# Design review: a minibinder for a Spirochaetota flavoprotein

The target is a flavoprotein from a Spirochaetota bacterium.

Target sequence: MSKSEDSKNVVLMTSGSIAAFKSASLASLTVKKGWEIQCLSSKGGRHFLGDTTLEGITGKPVLTDMFEPGNALDHIELADWADLMILYPASANRITRLRAGLSDDLIGALFLANNFRKPWWIAPAMNSNMFEHPAVTDALEVLESWGCRILPTGKSRLACGTVGYGRLLEPEDAFIMMESELG

Starting binder sequence: GLEELEERLREELRRELREFLERVGFDDEVGFKDFVAFMEHNLLMEPDLTEAKIREKIRIFLKQLGLKPTEEKVDAVASIWRRKRAELEAAR

A model of the two together, with the target as the first chain:
């Protein structure tokens, strides 16, 4: 089956954040654009966003483990297929694991196999204390220096009345950035 | 039809979540909009969601909003979801 010359291939990766439900909105925008999307979900991501929801939007199974029976694509095939890989949302745990080069799951294996041949975007989502922690800020600096694009975060009101960062970029804004990159 | 039911339930959910947040003294509009979006998703887009699971998600979200997730607060929010979920299930 041939695709239109405007069709793009997106890998959408979801990690463990209460904001993970916003990934379904991004997937829907991507499908409505006429692009192909393959969803990957970490174990933490599945805690907050069900596979059935994403499968209903995309028409494809959500991939969670390299060795799970029925997976059609491995990490090498995904890296070759994708035009963009976006981690939305990216938890503190996932960010620090990527920085460390851990490849014990499909997301990590894909990160290494891609080795920046295709764009790899990271959309952080965590409370502001975590977002400002040196373990996270240092990891994000390193990942950016390697070639990752770190998406901006939104502001949120702290209990003390001040404003902090770490709120997931809204799916509509993330999609506008994707259109600028791929379109 | 089902679309009209879902739209009515979205409106009711928004109103009831506003009333809940007012009762507990929460006044942040960004947080309110996030709470509504979160609850709408879990009502309309998660067909396999159990009450035990939504209660767990509610506890986490209340903490994100800066609220202490007492059982009274969790019960109140879960009750809103349960009643509207029952309407959806009856209409399928």
């Amino acid at each position: 089956m041939s695709k239109s010359e405007d069709s793009k291939n997106v890998v959408l990766m979801t990690s463990g954040s209460i904001a993970a439900f916003k990934s379904a909105s991004l997937a829907s925008l991507t499908v409505k654009k006429g692009w192909e999307i393959q969803c990957l979900s970490s174990k933490g991501g599945r805690h907050f966003l069900g596979d059935t929801t994403l499968e209903g939007i995309t028409g494809k199974p959500v991939l969670t483990d390299m060795f799970e029976p029925g997976n059609a694509l491995d990490h090498i095939e995904l890296a070759d297929w994708a035009d963009l890989m976006i981690l939305y949302p990216a938890s503190a745990n996932r960010i620090t694991r990527l920085r460390a080069g851990l490849s014990d799951d499909l997301i990590g294996a894909l990160f290494l196999a891609n080795n920046f041949r295709k764009p790899w975007w990271i959309a952080p989502a965590m409370n502001s204390n975590m977002f400002e922690h040196p373990a996270v800020t240092d990891a994000l600096e390193v990942l950016e220096s390697w070639g990752c694009r770190i998406l901006p975060t939104g502001k949120s009101r702290l209990a003390c009345g001040t404003v902090g960062y770490g709120r997931l970029l809204e799916p509509e804004d993330a999609f506008i950035m994707m259109e600028s990159e791929l379109g | 039809g089902l679309e009209e039911l879902e739209e009515r339930l979205r409106e009711e959910l928004r109103r009831e979540l506003r009333e809940f947040l007012e009762r507990v003294g929460f006044d942040d509009e960004v947080g309110f909009k996030d709470f509504v979006a979160f609850m709408e998703h879990n009502l309309l887009m998660e067909p396999d969601l159990t009450e035990a699971k939504i209660r767990e998600k509610i506890r986490i979200f209340l903490k994100q909003l800066g609220l202490k997730p007492t059982e009274e607060k969790v019960d109140a929010v879960a009750s809103i979801w349960r009643r509207k979920r029952a309407e959806l299930e009856a209409a399928r």

Every structure and binding outcome here is predicted by computation, and none has been measured.

## The edges of the interface

For binding to the target, changing the starting binder by V30A+E46D is predicted to be very harmful. Binder V30 originally rests against target R167, while binder E46, in the loop after helix 2, hydrogen-bonds to target T53 and the backbone of target G50. The variant cannot be placed reliably on the target. Both new side chains are shorter and may not reach their partners. The starting design remains the template, the best design so far and the basis of the next variant.

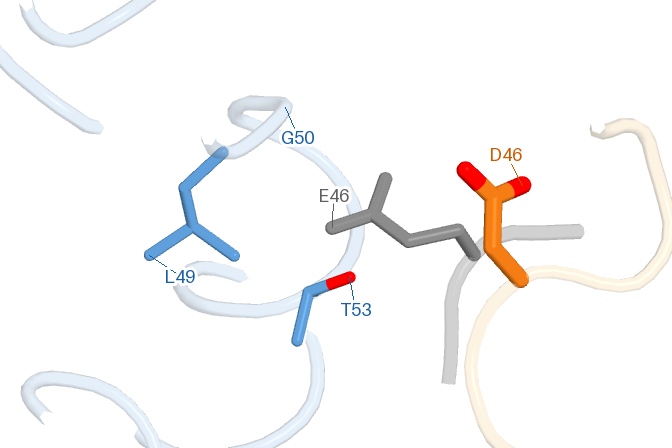
Binder change E46D, with the old side chain in gray, the new one in orange, and target L49, G50 and T53 in blue. Only one of the repeated predictions is pictured each time, with dashes for its possible hydrogen bonds; the text follows the consensus of the predictions, so the two can differ.

Relative to the template, M45A+E46L makes a far poorer predicted binder. Binder M45, at the end of helix 2, touches target T53 and hydrogen-bonds to it through the backbone. Alanine offers less surface, and leucine cannot make the side-chain hydrogen bonds of E46. No dependable binding mode emerges, perhaps because both changes loosen the hold on target T53.

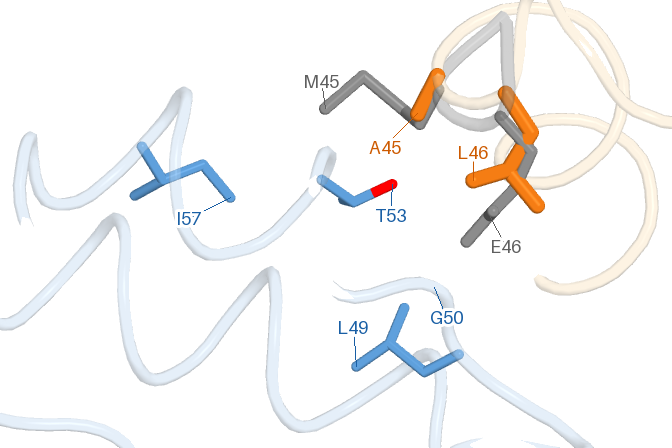
Binder changes M45A+E46L beside target L49, G50, T53 and I57.

With D27Y+I60L included, the binder is expected to underperform the template. Binder loop residue D27 gives up a salt bridge to target R157, and tyrosine finds no lasting partner. In helix 3, binder I60 touches target I18 and F48, whereas leucine keeps only F48. Binder Q64 picks up target I18, but binder K53 loses a hydrogen bond to target H47. Either change could be responsible.

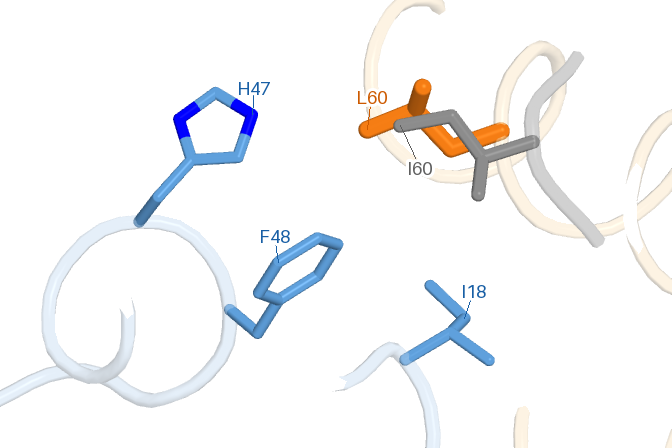
Binder change I60L with target I18, H47 and F48.

The predicted outcome of V30E+L65W is a gain in binding. In helix 2, binder E30 turns a packing contact with target R167 into a salt bridge, while binder D34 loses its own bridge to that arginine. In helix 3, binder L65 has no stable contact, but tryptophan reaches target strand residues S156 and R167. Both charge pairing and a broad ring suit an arginine, so either may help. Both changes enter the template.

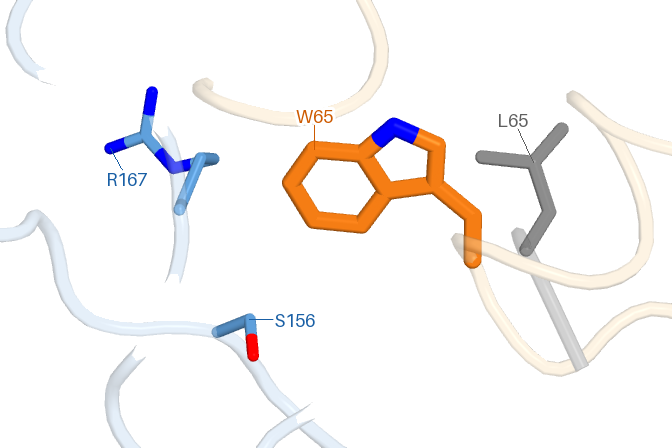
Binder change L65W with target S156 and R167.

## The hydrophobic center and its polar neighbors

The E46Q+F61S variant is modelled as a much weaker binder than the template. Binder E46 hydrogen-bonds to target T53, and binder F61, in helix 3, lies against target I18. With the charge and the ring both removed, the binder's placement becomes uncertain, and this pair alone cannot show which loss matters more.

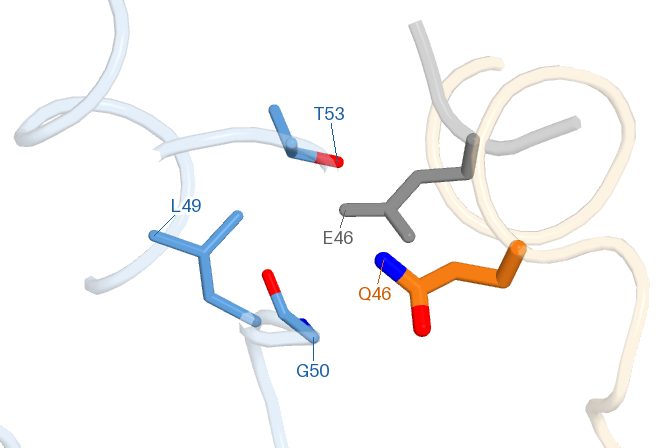
Binder change E46Q near target L49, G50 and T53.

D34F+K53Q amounts to a predicted setback. Binder D34, in helix 2, forms a salt bridge with target K22, although it also sits near the like-charged target E170. Phenylalanine instead spreads over target I18, A19, F21 and K22. Binder K53 only grazes target H47 in this template, glutamine holds no contact, and binder K57 slips off target I18. The added packing apparently fails to repay these losses.

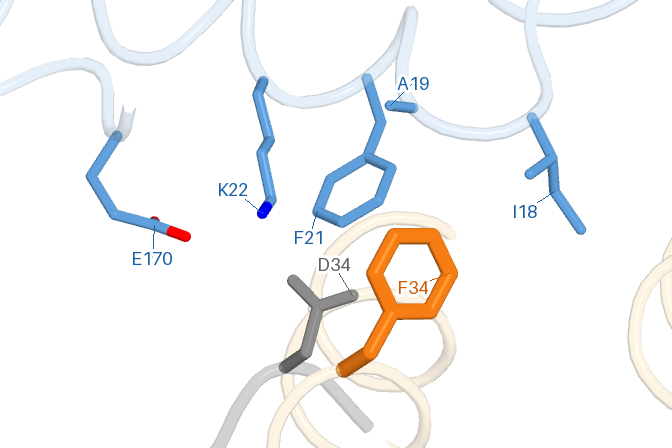
Binder change D34F among target I18, A19, F21, K22 and E170.

For binding to the target, F61S alone is computed to be very harmful. Serine still touches target I18, as phenylalanine does, but the binder shifts. Binder K57 leaves target I18 and binder W65 leaves target R167, which pairs with binder D34 again. The bulky ring probably helps seat helix 3, and its loss could be enough to explain the result of E46Q+F61S.

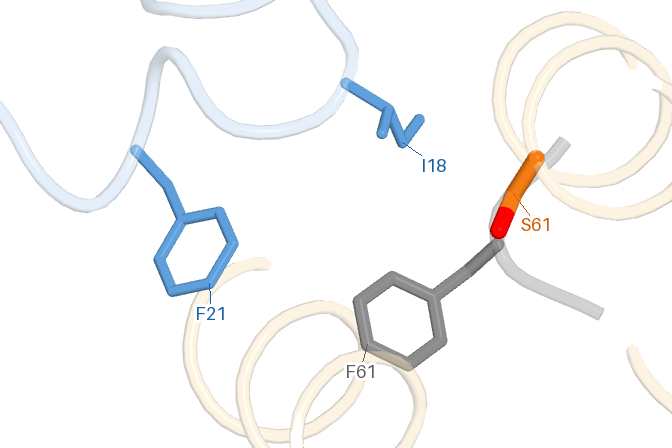
Binder change F61S with target I18 and F21.

Relative to the template, A37V+K53S gives a far poorer binder in the prediction. Binder A37, in helix 2, sits against target F21, and valine does too. Serine drops the faint contact of binder K53 with target H47, and binder D34 regains target R167. So little is lost that the contacts do not explain the result, though a branched valine may crowd the target's ring.

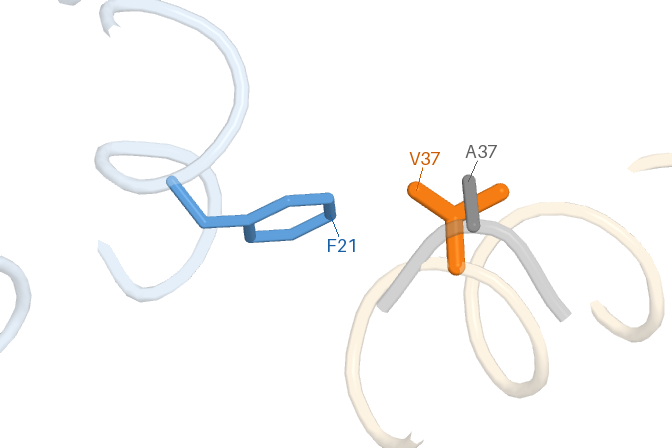
Binder change A37V facing target F21.

A binder carrying I60L+F61L is expected to fall short of the template. Binder L60 keeps the contacts of isoleucine with target I18 and F48, but binder L61 only brushes target I18, where phenylalanine packs against it. Shape seems to matter here as well as hydrophobicity, although the two changes are not separated.

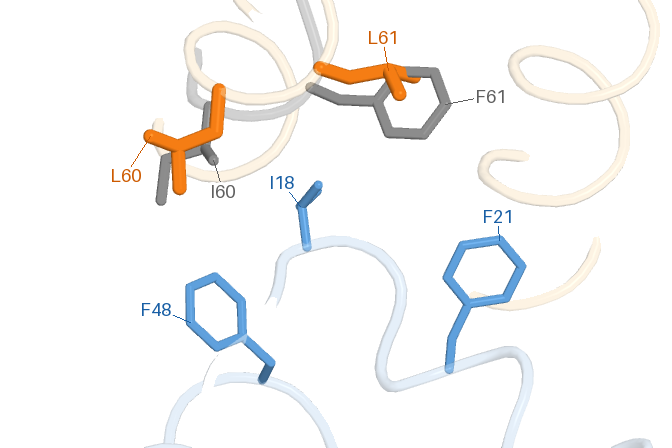
Binder changes I60L+F61L with target I18, F21 and F48.

## The connecting loop and its flanking helices

The modelled outcome of P47K is a gain in binding. This binder position lies in the loop between helices 2 and 3, and neither proline nor lysine makes a persistent target contact, so direct contacts offer no explanation. Removing proline may let the loop settle more comfortably, or the added charge may help. K47 joins the template.

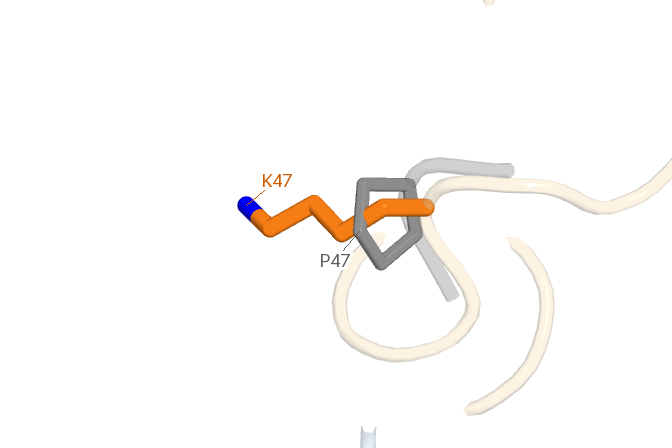
Binder change P47K, with no target residue close enough to draw.

The Q64I variant is a weaker predicted binder than the template. Binder Q64, in helix 3, lightly touches target I18 and R157, while isoleucine packs against I18. Binder D27 and D34 gain salt bridges to target R157 and R167, and binder D48 gains a hydrogen bond to target T52. However, binder K57 comes off target I18 and binder W65 off target R167, suggesting that isoleucine gains its contact at its neighbors' expense.

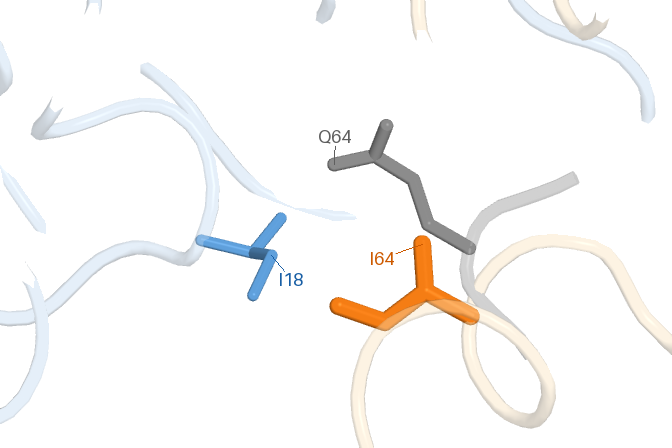
Binder change Q64I beside target I18.

M45N+F61Y is a computed setback. Binder N45 keeps the backbone hydrogen bond to target T53 but loses the packing of methionine against target T53 and I57. Binder Y61 meets target I18 just as phenylalanine does. The visible loss points to a short polar side chain being ill suited to position 45, though the tyrosine hydroxyl may also carry a cost.

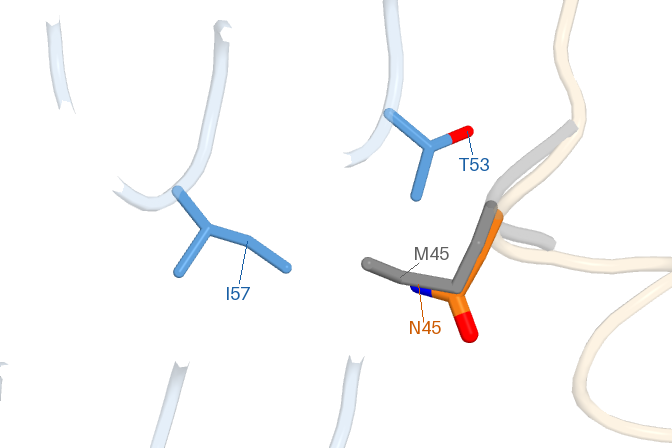
Binder change M45N with target T53 and I57.

For binding to the target, F38Y+K53P is predicted to do serious harm. In helix 2, binder Y38 retains the contacts of phenylalanine with target I18 and F21. Proline removes the hydrogen bonds that binder K53 makes to target H47 in this template. Binder K57 also loses its packing on target I18 and F48, and binder W65 leaves target R167, although binder D34 and D48 gain polar contacts. Proline may distort helix 3, but a penalty from tyrosine cannot be excluded.

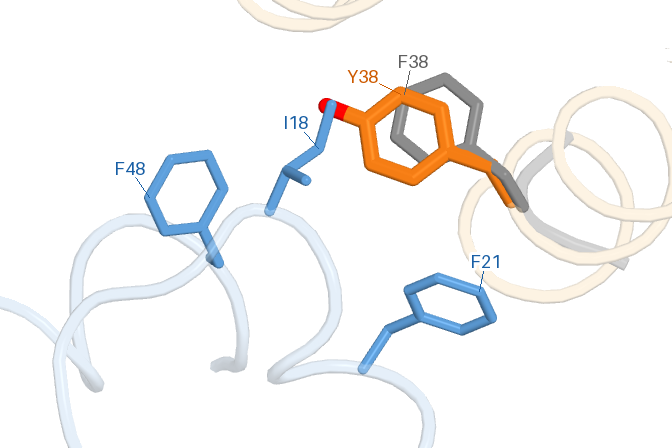
Binder change F38Y with target I18, F21 and F48.

Relative to the template, A37V by itself makes a far poorer modelled binder. Alanine and valine both touch target F21, and no other contact changes, so the contacts leave the cause open. The likeliest reading is that there is little room for more than a methyl group, which also fits A37V+K53S.

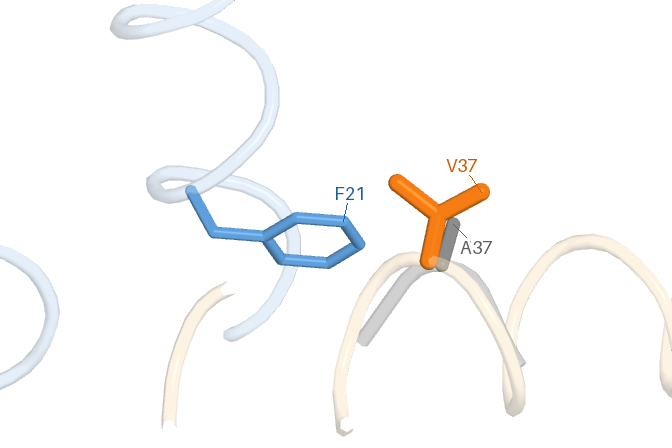
Binder change A37V against target F21.

## The target strand and loop from S156 to A159

With L17V+L67F included, the binder is expected to outbind the template. Binder position 17, in helix 1, has no stable target contact before or after. Binder loop residue L67 has none either, but phenylalanine reaches target A159. Binder F26 now settles on target L158 and A159, and binder Q64 on target I18. The new ring plausibly completes a second hydrophobic patch, though V17 may contribute from within the fold. Both changes pass into the template.

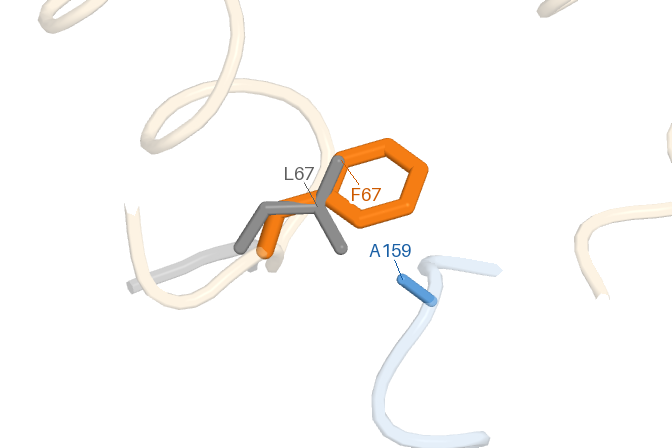
Binder change L67F beside target A159.

The predicted outcome of F26L+W65Q is a large loss of binding. In the template, binder W65 lies against target S156, L158 and R167, and its backbone hydrogen-bonds to that of target A159. Glutamine merely skims target R157. Binder loop position 26 trades target L158 and A159 for R157, and binder F67 loses target A159. The aromatic patch appears to come apart, even as binder D34 recovers its bridge to target R167.

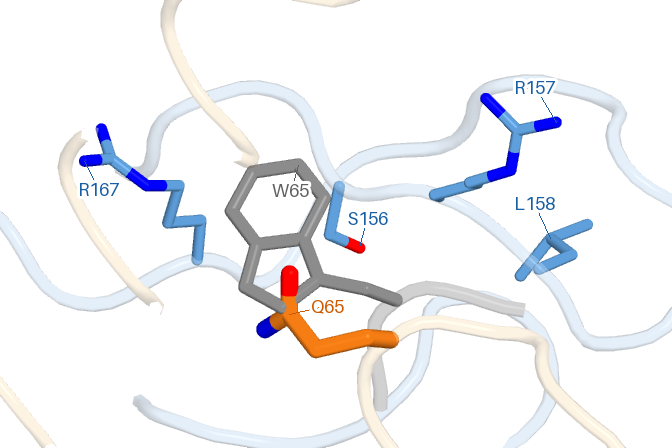
Binder change W65Q with target S156, R157, L158 and R167.

The W65E variant is computed to bind more weakly than the template. Despite its complementary charge, glutamate makes only glancing contact with target R167, which pairs with binder D34 instead. The other contacts of the tryptophan vanish, and binder F26 and F67 both lose their hold on the target. Since this is a single change, it suggests that W65 organizes the neighboring rings.

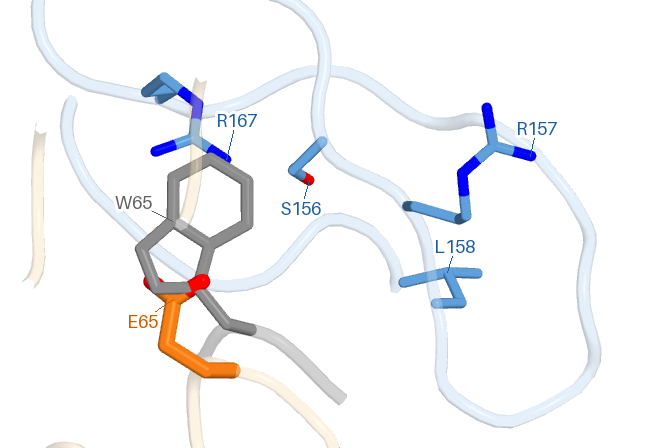
Binder change W65E with target S156, R157, L158 and R167.

D34N+K57N comes out as a predicted setback. At binder position 34, the salt bridge to target K22 becomes a hydrogen bond. The like-charge pairing with target E170 goes, but binder E30 now approaches that residue instead. In helix 3, binder N57 keeps target I18 but loses both the packing on target F48 and the hydrogen bond to its backbone. The lost charge pair, the shorter reach or both may be to blame.

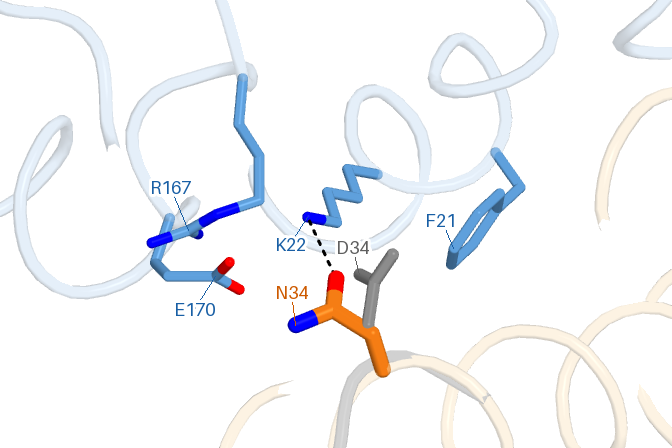
Binder change D34N with target F21, K22, R167 and E170.

## The whole interface

The best design carries L17V+V30E+P47K+L65W+L67F. It is predicted to bind far better than the start, and its interface is modelled with confidence.

Final binder sequence: GLEELEERLREELRREVREFLERVGFDDEEGFKDFVAFMEHNLLMEKDLTEAKIREKIRIFLKQWGFKPTEEKVDAVASIWRRKRAELEAAR

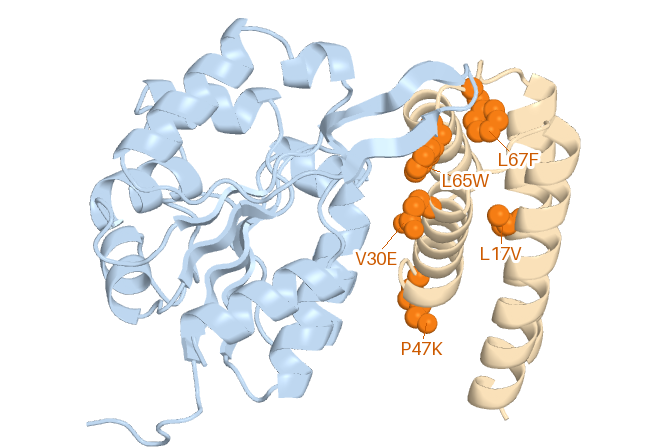
The final complex, with the target in pale blue, the binder in pale orange and the side chains that differ from the start as orange spheres.

The predictions favor a closely fitted hydrophobic center, with binder A37, F38, H41, I60 and F61 covering target I18, F21 and F48. Single changes support a small side chain at 37, a bulky ring at 61 and glutamine over isoleucine at 64. They also support tryptophan at 65, which joins binder F26 and F67 in an aromatic patch over target S156, L158, A159 and R167.

Around the rim, the favored binder keeps M45 on target T53 and I57, E46 at target G50 and T53, an acidic D34 facing target K22, and long polar side chains at 53, 56 and 57 for target H47 and F48. This advice is less certain, since it rests on contacts and paired changes. Lysine is preferred to proline at binder position 47.

The predictions disfavor valine at binder position 37, serine at 61, smaller polar residues at 65 and probably proline in helix 3. Extra contacts alone are a poor guide: the salt bridge from binder D34 to target R167 returns in several variants with weaker predicted binding, often as binder W65 loses its packing.